# Shaping a minibinder against a DUF1641 protein

We began with a 64-residue minibinder, two helices joined by a loop, lying against a DUF1641 domain-containing protein from Planococcaceae.

The target sequence: MEKAKAPIVIGLDEKSWEEKIDKVEKWFGQLLMIQASFRQLAEQTAGKIGEAHIKTAVLRMAENAKEHEQQIGELYKAIGRDSSDTRRKAGELMGKMSDALDNLQTMLGGTTGYWKELHQLHLLNLNAMSAFGMAEQLGLALGLSNVVDIVFPILHDKQKNHMLLQEYTLEIGAVSVLYDRDFD

The starting binder: MRILLLFRFLFLLFFFFRRVRAAYRIIERNGKNIGKNKKFIKEASDKQLKIIIKSFEQMLEEEK

Every structure and outcome here came from computation rather than experiment.

On the binder's first helix, Leu4, Arg8, Phe11 and Leu12 covered the area around target Met163 and Glu167. Arg8 formed a salt bridge with that glutamate, and Arg19 formed one with target Glu136. On the second helix, Gln48, Ile51, Ile52 and Ser55 gathered around target Phe152 and His156, while Phe40 lay against target Ile8, Leu140, Gly143 and Ser145. Each variant was made from the best design so far, which we will call the working design, and compared with it.

## 1. Arg8Lys, Phe15Tyr, Ala23Thr and Phe40Val

Together, these edits were predicted to be unfavorable for binding. The variant could not be placed reliably on the target, so we had only the old contacts to reason from. Valine may have been too small for the patch that binder Phe40 covered, and lysine may have reached target Glu167 less well than arginine. Binder Phe15 and Ala23 had only grazed the target.

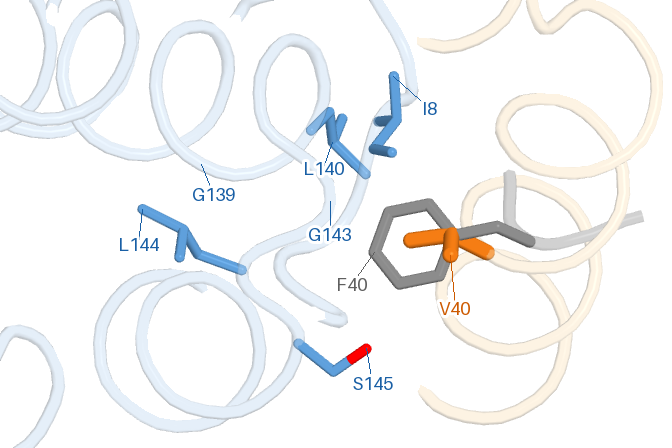
Phe40Val near target Ile8, Leu140, Gly143 and Ser145, with the old side chain gray, the new one orange and target residues blue. In every panel, a dashed line is a polar contact in that particular model; the text goes by what most predictions agree on, which may be fewer bonds.

## 2. Arg8Ala and Leu12Lys

Basically, this pair pushed predicted binding sharply downward, leaving no dependable bound structure. Alanine could not replace the salt bridge from binder Arg8 to target Glu167. Lysine put a charge where Leu12 had nestled against target His156, Gln159 and Met163, close to target Lys160. Either edit could have done the damage.

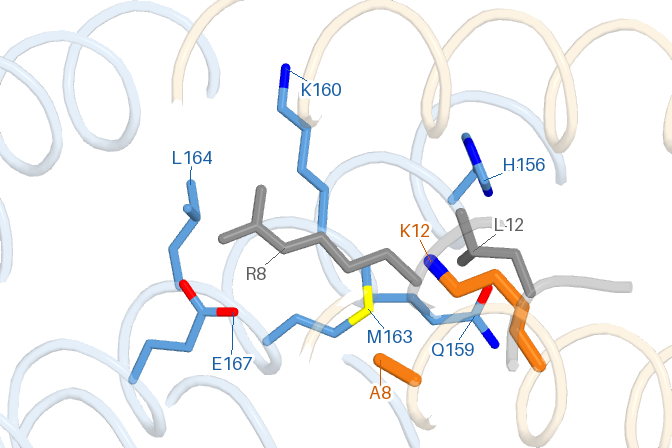
Leu12Lys and Arg8Ala beside target His156, Gln159, Met163 and Glu167.

## 3. Arg8Lys, Phe11Arg, Phe15Ser and Phe56Tyr

Against the working design, the computed binding outcome for these edits was a loss. Binder Arg8 and Phe11 had both leaned on target Met163, Phe15 had brushed target Gln159, and Phe56 had no lasting partner. With the new arrangement uncertain, we could not single out a cause.

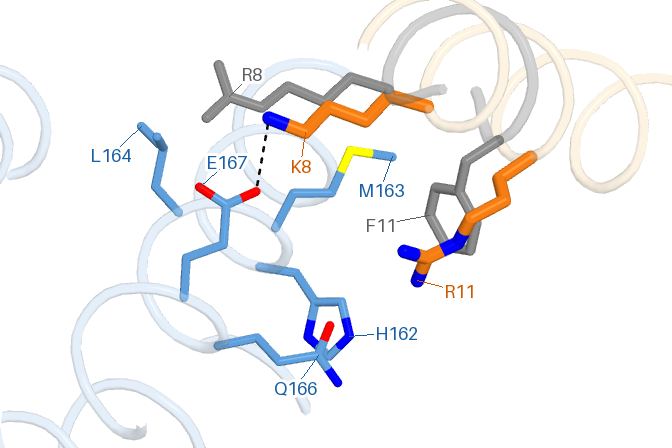
Arg8Lys and Phe11Arg near target Met163 and Glu167.

## 4. Ile26Val and Ala44Pro

Following these edits, the modelled complex was far less stable, and its geometry was unresolved. Both original residues had made only glancing contact, Ile26 with target Gln137 and Ala44 with target Leu140 and Val148. That pointed toward the backbone: proline lacks the amide hydrogen that a helix uses for bonding, so it may have distorted the binder's second helix.

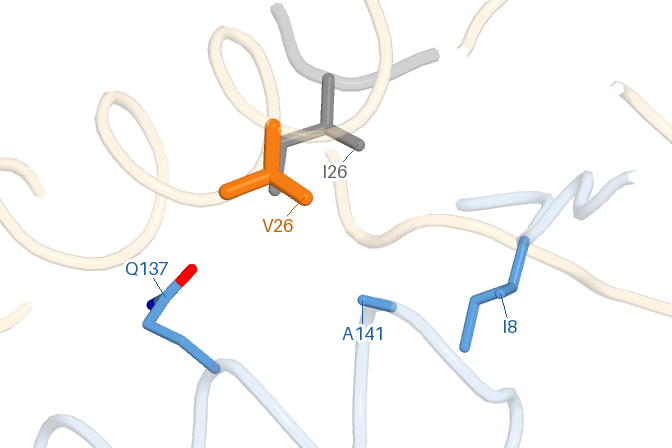
Ile26Val with target Ile8, Gln137 and Ala141.

## 5. Phe16Ile and Arg19Tyr

These edits rendered the binder less potent in the prediction, with no trustworthy placement. Binder Phe16 had merely skimmed target Phe152, but Arg19 had paired with target Glu136, made a backbone hydrogen bond with Gln137, and rested on Phe152 and Leu155. Tyrosine offered bulk without charge, so losing the salt bridge was a plausible explanation.

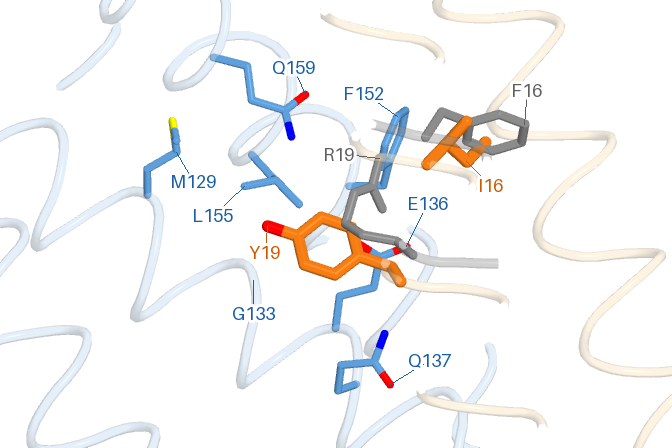
Arg19Tyr and Phe16Ile among target Glu136, Gln137, Phe152 and Leu155.

## 6. Arg8Ala, Asn37Met, Ile41Met and Ile52Val

This set was strongly unfavorable for predicted binding, and its new contacts could not be trusted. Binder Asn37 and Ile41 had held target Ile8, and Ile52 had touched target Phe152 and His156. As in variant 2, a large loss accompanied Arg8Ala, suggesting that the bridge to target Glu167 mattered, although neither variant isolated it.

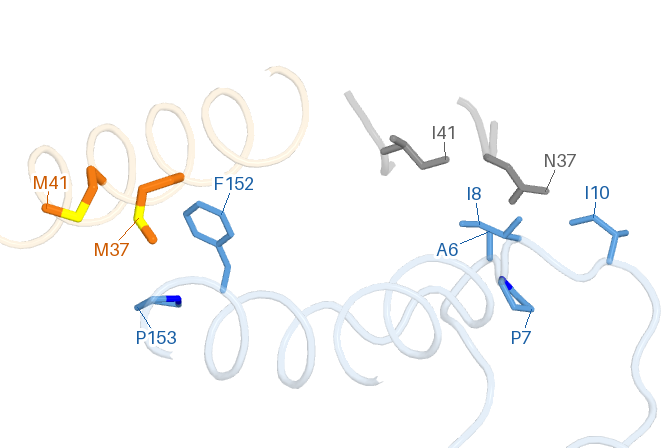
Asn37Met and Ile41Met near target Pro7, Ile8 and Ile10, with the variant laid onto the earlier design's pose.

## 7. Ala22Asp and Ile41Lys

In short, these edits drove computed binding far downward, and no convincing complex emerged. Both put a charge in place of a nonpolar side chain. Lysine may have been a poor partner for target Ile8, against which binder Ile41 had sat. Aspartate, at a position just brushing target Gln137, may have weakened the binder's helix.

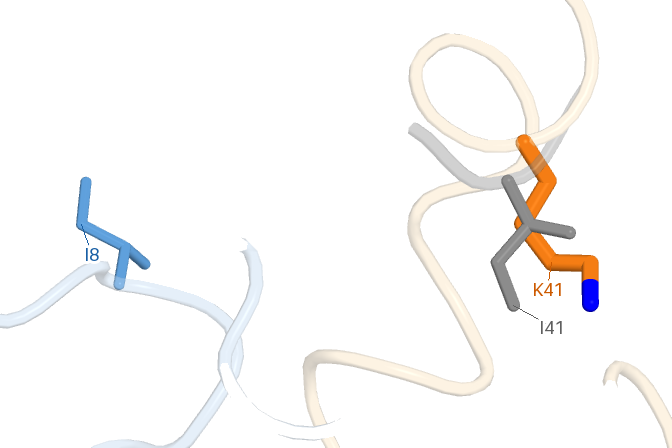
Ile41Lys beside target Ile8.

## 8. Ala23Gln and Ile52Val

Compared with the working design, the predicted binding outcome for this pair was about a wash. Binder Val52 kept isoleucine's contacts with target Phe152 and His156, and Gln23 settled against target Leu140, which alanine had hardly reached. Among other shifts, binder Phe16 closed in on target Phe152 while binder Arg19 left target Leu155. Those changes may have offset one another, and the starting sequence remained our working design.

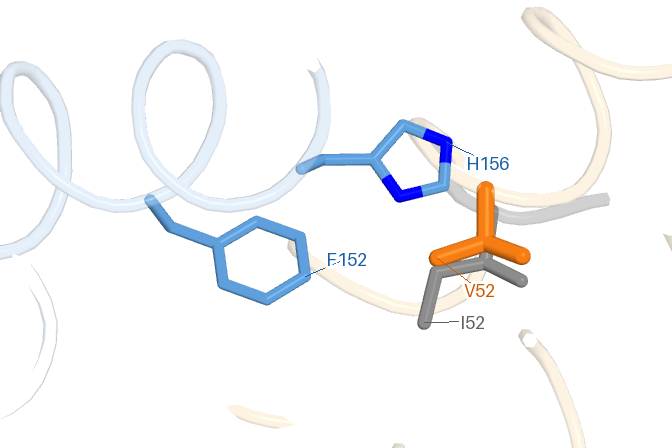
Ile52Val with target Phe152 and His156.

## 9. Phe11Arg, Phe15Tyr, Phe40Ile and Ile52Phe

After these edits, the complex was expected to be less stable, and the binder's position was uncertain. As in variant 1, binder Phe40 gave way to a smaller, branched side chain, perhaps uncovering the patch around target Leu140. But both variants also carried Phe15Tyr, and here a ring at binder position 52 could have crowded target Phe152 and His156.

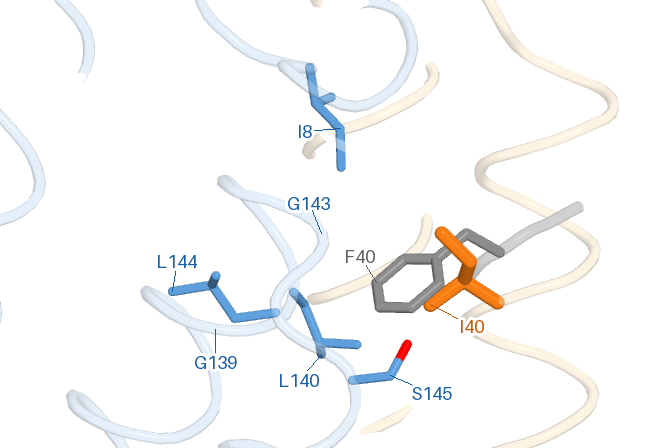
Phe40Ile near target Ile8, Leu140, Gly143 and Ser145.

## 10. Leu4Ile and Asn37Gln

This pair made the binder more potent at binding the target, as modelled. Binder Asn37 had touched target Ile8 and hydrogen-bonded to its backbone. Glutamine, one carbon longer, bonded to the backbone of target Leu140 instead, and binder Ala23 gained a backbone hydrogen bond with target Gln137. Binder Ile4 had less contact with target Glu167 than leucine had, so the relocated amide seemed the likelier contributor, though it was not tested alone. Both edits entered the working design.

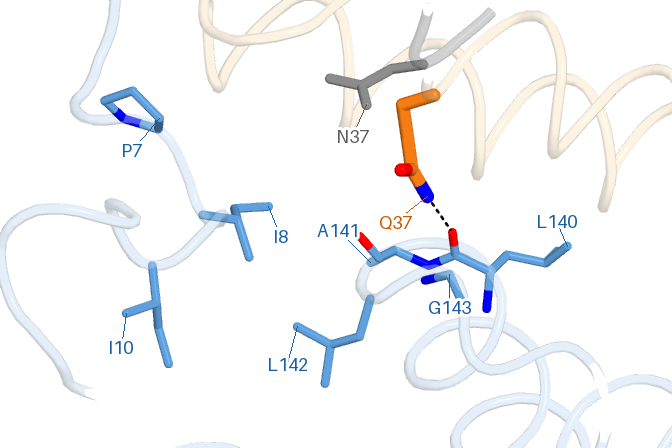
Asn37Gln with target Ile8, Ile10, Leu140 and Ala141.

## 11. Leu12Tyr, Ile27Val, Lys32Arg and Phe40Val

These edits were computed to be highly unfavorable for binding, and gave no reliable structure. In the working design, Leu12 fitted among target His156, Gln159 and Lys160, where tyrosine may have been too bulky. Binder Lys32 had paired with target Asp13, and Ile27 had no steady partner. Once again, a loss accompanied removal of the ring at binder position 40.

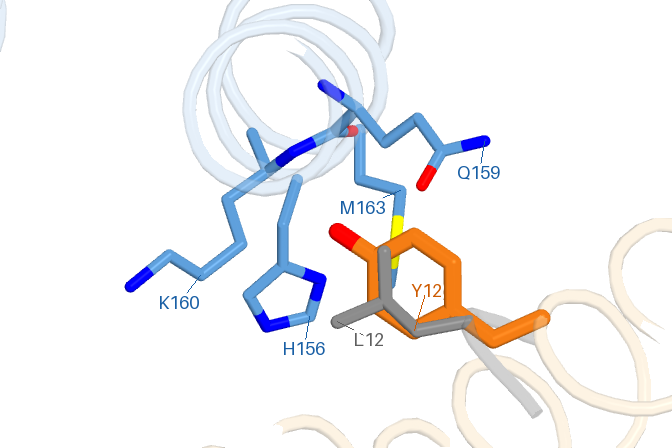
Leu12Tyr among target His156, Gln159, Lys160 and Met163.

## 12. Lys32Arg and Ile51Asn

Put simply, this pair sent predicted binding steeply downward, with no clear docking position. Arginine preserved the charge that binder Lys32 had offered target Asp13, while asparagine put a small polar group where Ile51 had met target Phe152. Losing that hydrophobic contact was a reasonable explanation, but Lys32Arg, shared with the previous variant, could not be cleared.

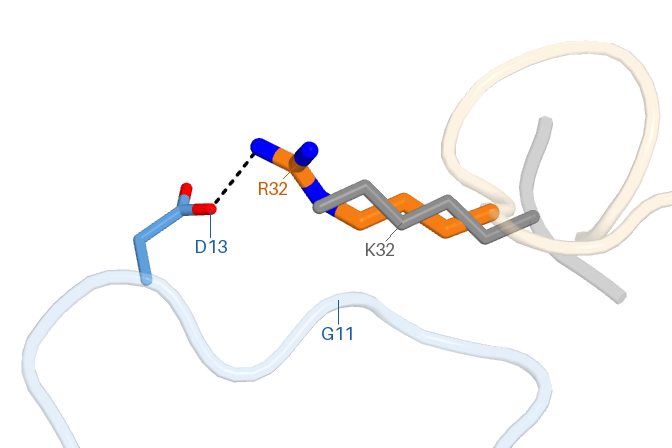
Lys32Arg near target Gly11 and Asp13.

## 13. Arg29Glu and Lys42Ala

Relative to the working design, the modelled binding outcome for these edits was a large loss. Neither binder residue had touched the target consistently, and the variant could not be placed with confidence, so contacts did not explain it. Both edits made the binder less positive, which might have mattered near the target's acidic residues.

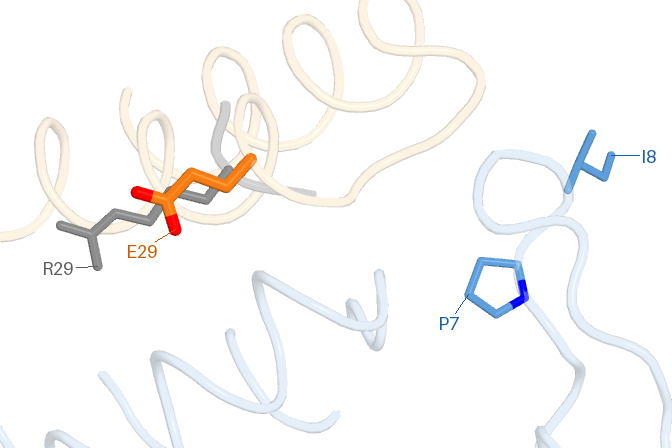
Arg29Glu with target Pro7 and Ile8.

## 14. Ala23Ser and Arg29Phe

Following this pair of edits, the predicted complex was less stable. Binder Ala23 had touched target Leu140 and made a backbone hydrogen bond with Gln137; serine bonded to Gln137 but gave up the packing. Binder position 29 still had no regular partner. Binder Arg19 lost hydrogen bonds with target Gln137 and Gln159, which may have outweighed new contacts, including those from binder Ile26 and Asn30 to target Ala141. Variant 10 remained the working design.

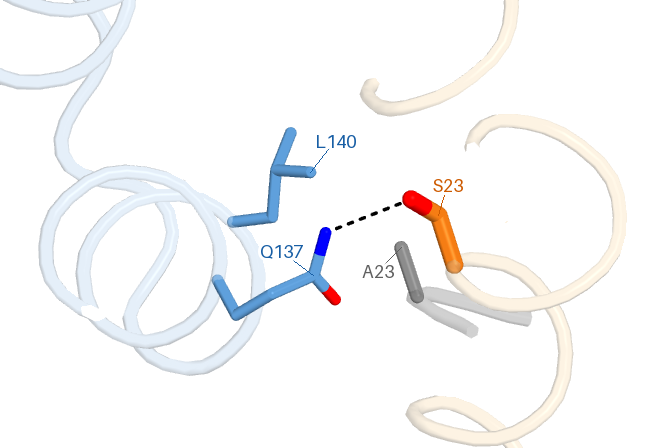
Ala23Ser beside target Gln137 and Leu140.

## 15. Ile26Met and Ala44Lys

These edits rendered the binder far more potent in its predicted binding. Where binder Ala44 had scarcely reached the target, lysine laid its chain along target Ser145 and Val148, hydrogen-bonded to Ser145 and formed a salt bridge with Asp149. Flexible Met26 likewise turned a marginal contact into packing against target Ile8, Leu140 and Ala141, although binder Ala23 lost its hold on target Gln137 and Leu140. Both longer side chains apparently reached underused surface, and we could not divide the credit. Both were carried forward.

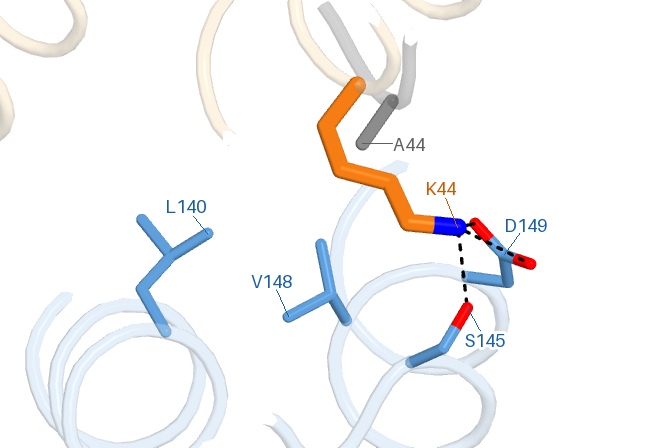
Ala44Lys with target Leu140, Ser145, Val148 and Asp149.

## 16. Phe11Arg, Phe15Ser, Lys32Tyr and Ile51Phe

This combination was favorable for computed binding. Binder Phe51 spread across target Phe152, Pro153 and His156, where isoleucine had met only Phe152. In the binder's loop, Lys32 had by then been resting on target Ile10, and tyrosine extended that contact to target Leu12. Binder Ser15 exchanged packing for a hydrogen bond to target Gln159, while Arg11 stayed against target Met163.

Nearby, binder Lys36 and Gln37 gained contacts with target Val9, Ile10 and Ala141, although the binder let go of target Lys160 and its Arg19 left target Phe152. Phe11Arg and Phe15Ser had also appeared in the loss at variant 3, a reminder that a group's outcome does not judge each member. All four edits were kept.

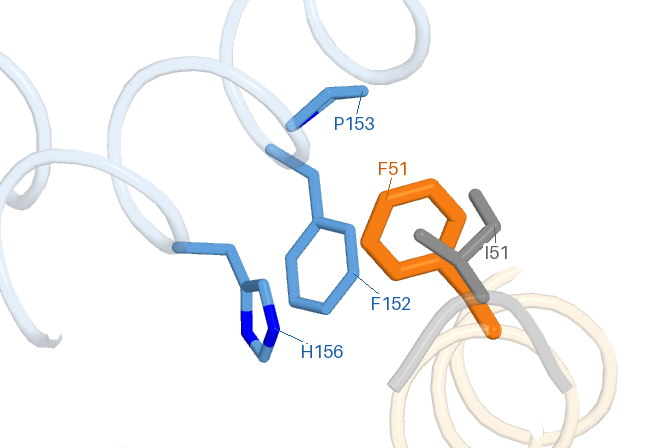
Ile51Phe beside target Phe152, Pro153 and His156.

## The resulting design and what the target wants

Variant 16 was the best design overall, with far better predicted binding than the start and a confidently modelled interface. It carried Leu4Ile, Phe11Arg, Phe15Ser, Ile26Met, Lys32Tyr, Asn37Gln, Ala44Lys and Ile51Phe.

Its sequence: MRIILLFRFLRLLFSFFRRVRAAYRMIERNGYNIGKQKKFIKEKSDKQLKFIIKSFEQMLEEEK

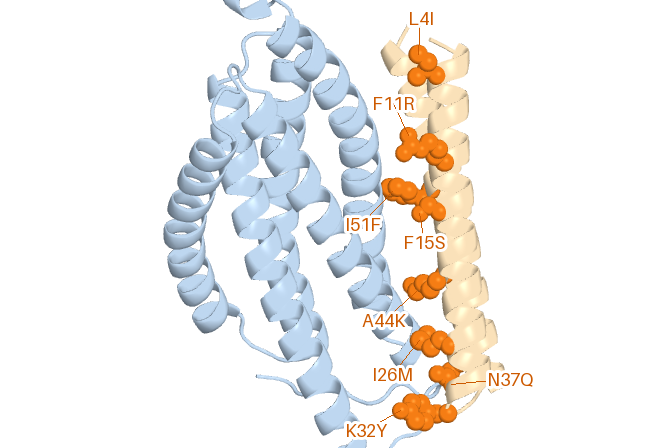
The whole final complex, with the target pale blue, the binder pale orange and side chains that differ from the start as orange spheres.

So what did this target want? Because edits always came in groups, our answers are inferences. On the binder's first helix, the predictions favored arginines at 8 and 19 facing target Glu167 and Glu136, leucine at 12 against target His156 and Met163, and a long, flexible hydrophobic residue at 26 for target Leu140 and Ala141. Binder positions 11 and 15 could accept polar side chains.

In the binder's loop and second helix, they favored aromatic rings: at 32 for target Ile10 and Leu12, at 40 for the target's Leu140 patch, and at 51 for target Phe152. Around those rings, they favored glutamine at 37 reaching the target backbone and lysine at 44 reaching target Asp149, with the unedited Gln48 and Ser55 bonding to target Glu136 and His156.

The predictions argued against removing the binder's charge at 8 or 19, putting lysine or tyrosine at 12, shrinking Phe40, making 41 or 51 polar, stripping positive charge from 29 and 42 together, or placing proline within the second helix.